# Designing a minibinder for dihydroxyacetone kinase subunit L

How can a small helical protein hold a surface that is partly oily and partly charged? This site on dihydroxyacetone kinase subunit L from Planctomycetia combines methionines, leucine and phenylalanines with a glycine-rich loop and several lysines and arginines. A binder has to cover the nonpolar groups without stranding the polar ones away from water.

Target sequence: MAISLESFVNRFRKSFQLIRDNVETLTKLDAATGDGDHGVTMVRIVDKAEAAIETKGFGDFAALFKAMGMGAMSAGGGSAGPLMGQFFMGLANGIPADANEMDTAAVAKLMEAGYLGMFKFSKAEVGARTMMDALKPGVDALLAAAEAGKDLETALAEARDAAVAGAKATEQMLAKFGRARNLGDRVLGSADPGATSWSFIFTGLCE

Starting binder, 66 residues: MTEEEKKANKKLKELLERAMKKAKNGEDVTPELTEIVLRYRFMDENGKKISEEVEKLTDDLFKFVQ

Folding the sequences together gives this model.
């Protein structure tokens, strides 16, 4: 089945609410290997992105995605704001020709555009213990489902499952980025908070 | 490389070096990261090339702060 771009953007509000509802979990994960502020940082990011939806509306999706990106970047918190901002701004490159009716392929291309926006600066591959360990598997699952001709809700559930599995896999990864690199095997046994945030984001995109 | 591209890359290099120094000191570099990303987008939109040196500095910075 198909979804309008407006309806799909409104699914991100569910993603944002899942982040808010899980701020304690994200904070605990970040405290294990960092300074314990990832949960609060992500709440600020998603609040700013949602405020852009409220003020811009859906009359111009390119302007909306740029505003969501600018909001996320302004939230602070080191690299998380800027990288999340690049994801949202990147969505503008994937706006479909018919925004009223997106099939699985159109949704996959939109999410891929967001991923590519973040990847341009992150450069993290799967295995490095970053947000990419959930985002990339989720996007890959969407692209594979589109190629297989799967319906949208099946594809989104598969993307969620891939993102959740990717986040869990970070429990067994050494950090290859950031200051956590200095912790060695102390990071093992707990999931990367950024990847966990993206598992929540993909969960919220499901019906 | 044009003179405009050289000037733009020089400005980016200065910003990247300042951001890395601040990041190594534990300072918040969100404003610098935001400006770097916006300058990259402006250069991409206008067909201006990012030098290899600037790309490496960008990769190093984001690897450090991520």

All structures and effects on binding described here are computed, not measured in an experiment. Each trial alters the running best, which is initially the starting binder.

## Trial 1: F62R

What happens when F62, in the binder's third helix, becomes arginine?

Prediction: Binding is greatly diminished, and the model cannot place the binder reliably. F62 lies against target L83 and F121, so a charged side chain probably suits this oily patch poorly.

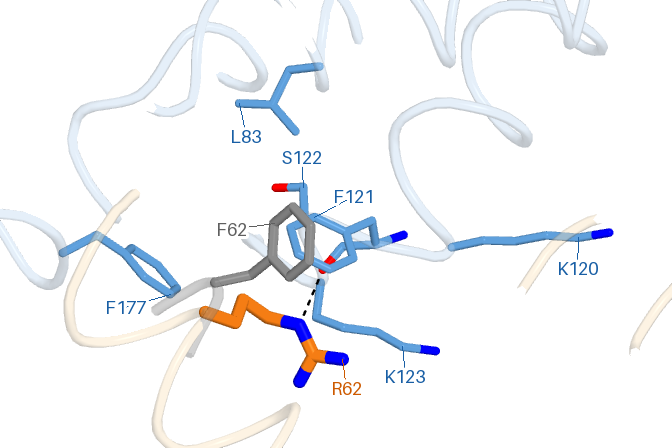
F62R near target L83 and F121, with the old side chain in gray, the new one in orange and target residues in blue. Dashes in these pictures mark polar contacts in a single prediction; the text counts only contacts that most of the models share.

## Trial 2: K24G

Does glycine in place of K24, in the first helix, make a difference?

Prediction: The binder is far less likely to bind. Neither residue holds a steady target contact, and binder Y40 even gains one with target K120, so contacts do not explain the loss. Glycine's flexibility may destabilize the helix.

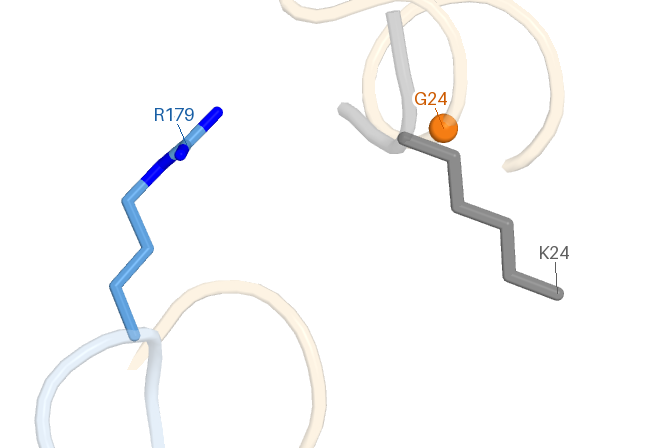
K24G, shown with target R179.

## Trial 3: F62Y and F64Q

How do two more polar residues fare in the third helix?

Prediction: The pair sharply diminishes binding, leaving no dependable bound arrangement. F62Y adds a hydroxyl to the ring that meets target L83 and F121, while F64Q replaces a ring that only grazes target G178, R179 and R181. Burying the hydroxyl could be costly, but either change may be responsible.

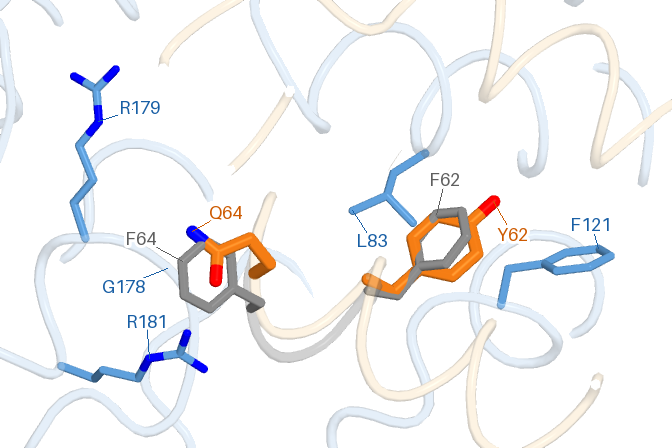
F62Y and F64Q near target L83, F121, G178, R179 and R181.

## Trial 4: D59A

What follows from trimming D59, in the third helix, to alanine?

Prediction: Binding becomes much less likely. Alanine still touches target K123 but cannot keep aspartate's salt bridge to it, which suggests that the charge pairing matters. Elsewhere, binder L33 loses target P82 and binder Y40 gains target K120.

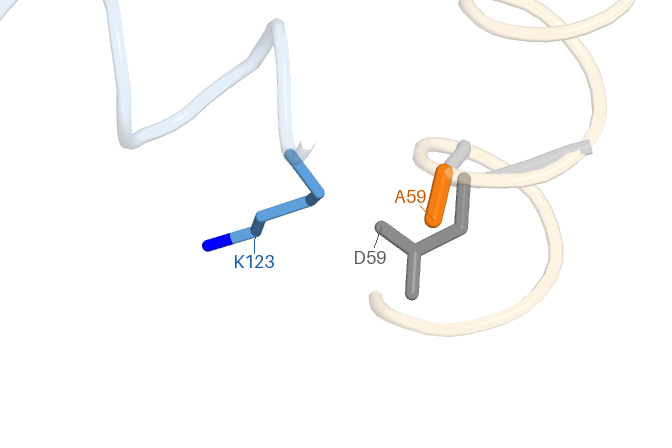
D59A beside target K123.

## Trial 5: N25E and Q66R

What if the first helix takes a glutamate and the binder's terminal residue becomes arginine?

Prediction: Binding drops steeply, and the binder's position becomes uncertain. N25 has no steady target contact, whereas Q66 nestles against target L83, S122 and F177 and hydrogen-bonds to both the side chain and backbone of S122. Arginine may fit there badly, though N25E could contribute.

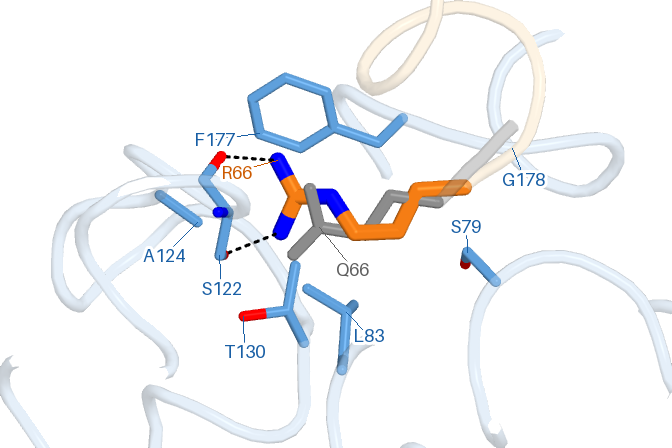
Q66R among target L83, S122 and F177.

## Trial 6: V65E

How does glutamate compare with valine at the end of the third helix?

Prediction: V65E boosts binding and is carried forward. The backbone hydrogen bond to target S79 remains, and glutamate adds a salt bridge to target R179, a likely source of the gain. Binder F62 also picks up target S79, while binder T34 loses target M73.

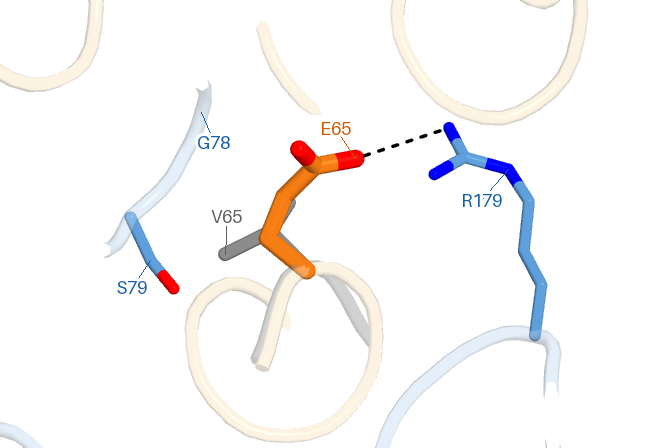
V65E with target G78, S79 and R179.

## Trial 7: F64T and E65D

What comes of shortening both residues 64 and 65?

Prediction: The design is far less likely to bind than the running best, and no trustworthy complex emerges. In the running best, binder F64 and E65 both meet target R179. Aspartate keeps the charge but has less reach, threonine removes the ring, and both favor helices only weakly. Their effects cannot be separated.

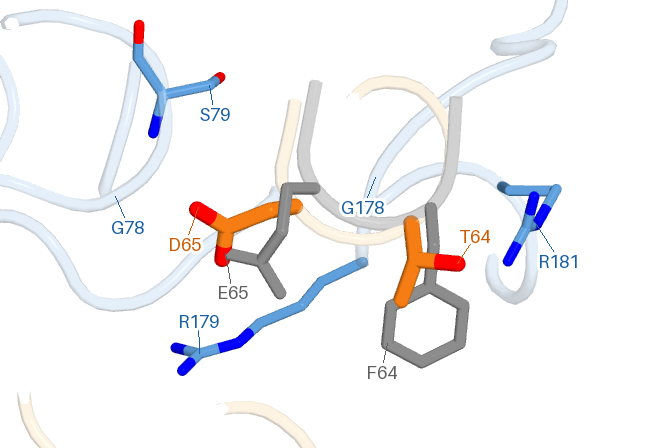
F64T and E65D near target S79, G178 and R179.

## Trial 8: K63R

Does it matter which basic residue sits at position 63 of the third helix?

Prediction: Binding is essentially unchanged, and K63 stays. Both residues rest against target F177 and share a backbone hydrogen bond with target G178. Arginine avoids lysine's close approach to the like-charged target R181, with no evident benefit.

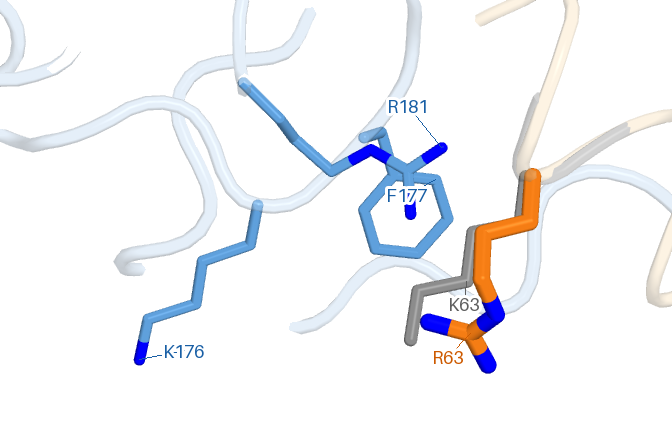
K63R with target K176, F177 and R181.

## Trial 9: T58Y

What does a tyrosine do at position 58 of the third helix?

Prediction: It greatly diminishes binding, and the model finds no convincing placement. Binder T58 already touches target F121, so a bulky ring may crowd that contact.

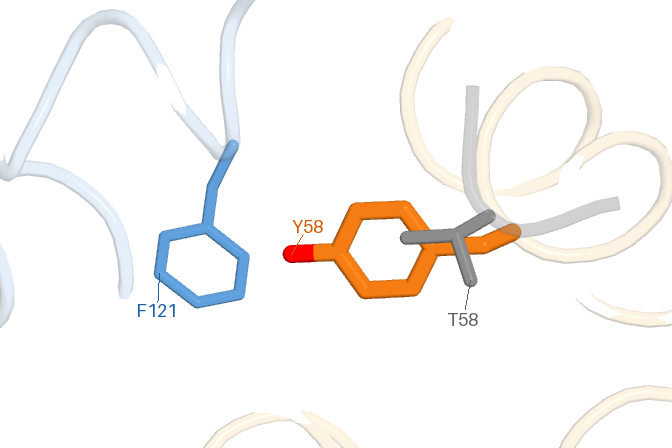
T58Y beside target F121.

## Trial 10: T30S and R41Y

How does the second helix respond to serine at 30 and tyrosine at 41?

Prediction: The pair makes binding more likely, and both changes join the running best. S30 keeps the contact with target G76 and restores a hydrogen bond to the target G78 backbone that T30 makes in the starting design. Y41 still touches target M89, but trades arginine's hydrogen bond to target Q86 for one to target K66.

Binder T34 also regains target M73 and hydrogen-bonds to its backbone, while binder F62 loses target S79. Removing a positive charge near a lysine could help, but neither change can be credited alone.

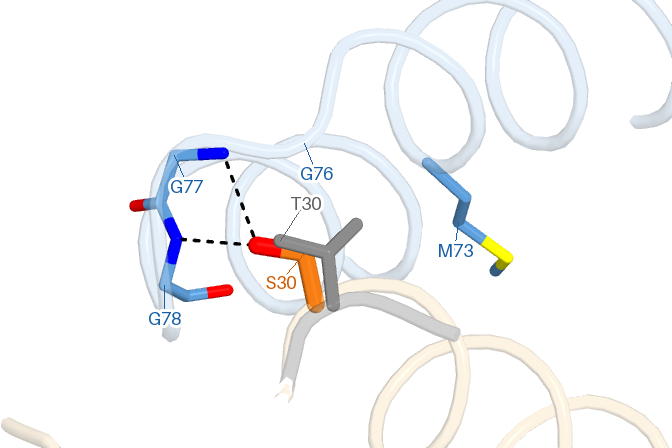
T30S with target M73, G76, G77 and G78.

## Trial 11: F64M

What is the effect of methionine in place of F64?

Prediction: Binding stays about level, so F64 is retained. Both side chains merely brush the target around G178 and R179, which suggests that an aromatic ring is not essential here. New contacts from binder V37 to target P82 and binder F62 to target S79 bring no clear gain.

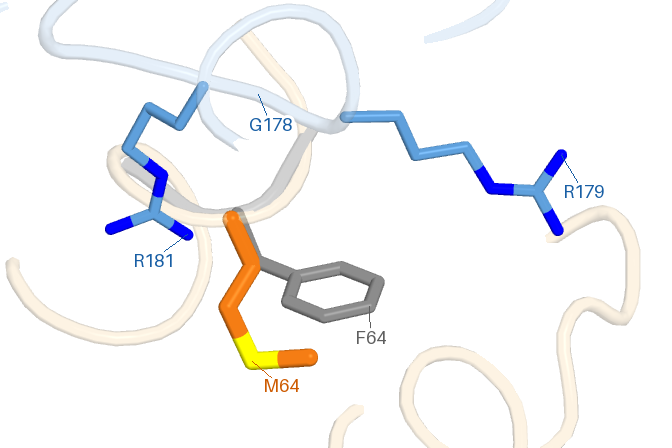
F64M near target G178, R179 and R181.

## Trial 12: T58S and Q66T

How do smaller hydroxyl-bearing residues fare at 58 and 66?

Prediction: Together they diminish binding. S58 hardly reaches target F121. T66 keeps target L83 and F177 and gains a hydrogen bond to target S79, but loses target T130 and both hydrogen bonds to S122. Reduced reach at either position could account for the decline.

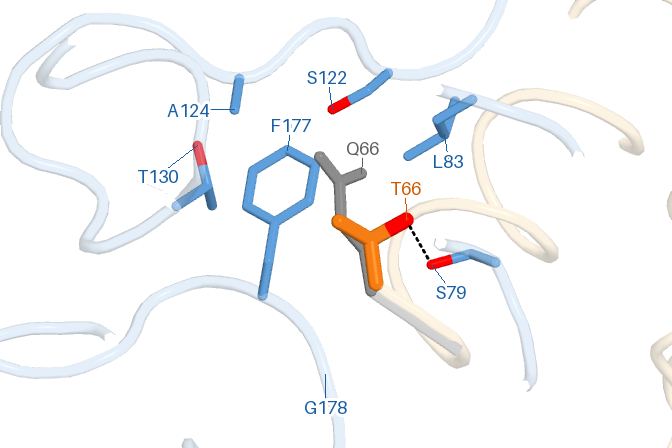
Q66T among target S79, L83, S122, T130 and F177.

## Trial 13: E65I

What happens when E65 becomes isoleucine?

Prediction: The binder is less likely to bind. Isoleucine touches target S79 but loses the backbone hydrogen bond to it and the salt bridge to target R179. Binder L33 and T34 also lose contacts, while Y40 gains one. Since glutamate outperforms valine too, its charge probably matters.

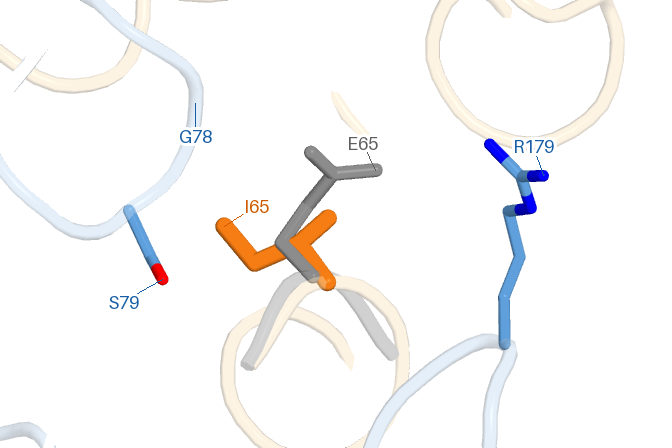
E65I with target G78, S79 and R179.

## Trial 14: A23Q and Q66H

What results from glutamine at 23, in the first helix, with histidine at the terminus?

Prediction: Binding falls by a large margin. Q23 loses alanine's backbone hydrogen bond to target R179. H66 keeps glutamine's neighbors and the hydrogen bond to the target S122 side chain, but not the one to its backbone. Either loss may matter, and a new contact between binder F64 and target R181 does not compensate.

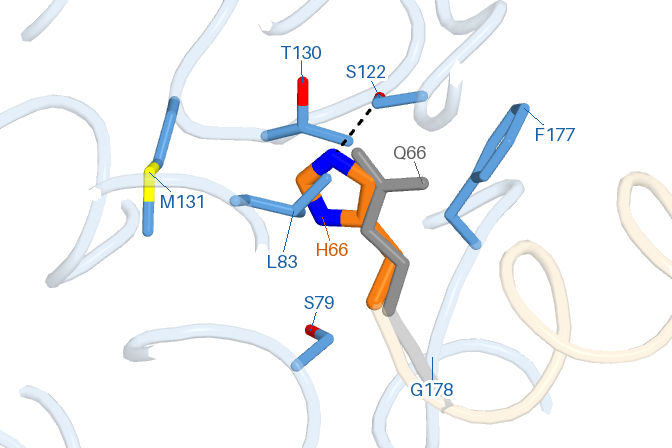
Q66H among target L83, S122, T130 and F177.

## Trial 15: V37I

What does one extra carbon do at position 37 of the second helix?

Prediction: V37I boosts binding and is kept. Isoleucine retains target M73, Q86 and F121 and also reaches P82, probably filling this largely nonpolar space better. Binder Y41 gains a hydrogen bond to target Q86 and binder S30 fits closer to target G78, although binder L33, T34 and L38 each give up an interaction.

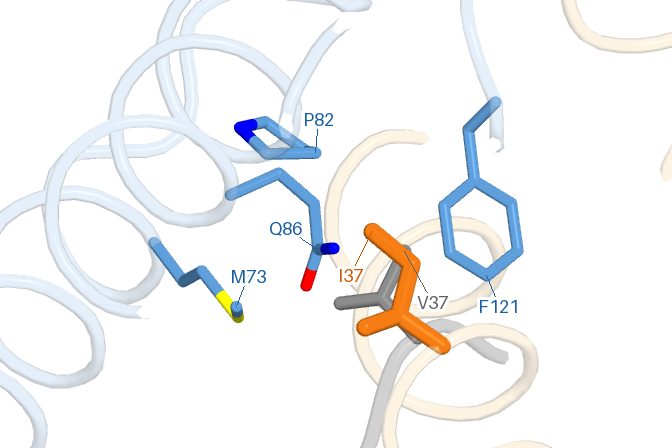
V37I among target M73, P82, Q86 and F121.

## The resulting design

Which design is best overall? It carries T30S, V37I, R41Y and V65E. By the model, it is far more likely to bind than the starting binder, and its interface is predicted with confidence.

Final sequence: MTEEEKKANKKLKELLERAMKKAKNGEDVSPELTEIILRYYFMDENGKKISEEVEKLTDDLFKFEQ

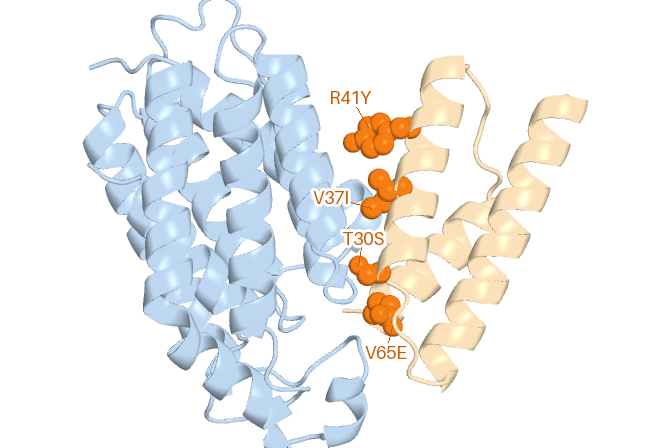
The whole final complex, with the target in pale blue, the binder in pale orange and the side chains that differ from the start as orange spheres.

## What does this target want from a binder?

The predictions favor a nonpolar center, with binder I37 against target M73, P82, Q86 and F121, binder F62 against target L83 and F121, and a compact T58 beside F121. Around it, they favor acidic residues that reach the target's basic ones: D59 for K123 and E65 for R179.

Binder S30 at the glycine-rich loop and Y41 by target Q86 and M89 are favored as a pair. Binder Q66, with its two hydrogen bonds to target S122, appears worth keeping, although every replacement comes with a second change. Position 63 tolerates lysine or arginine, and position 64 phenylalanine or methionine.

The predictions argue against a positive charge at 62, a bulky ring at 58, nonpolar replacements for the acids at 59 and 65, and glycine at 24, even though that position makes no steady contact with the target.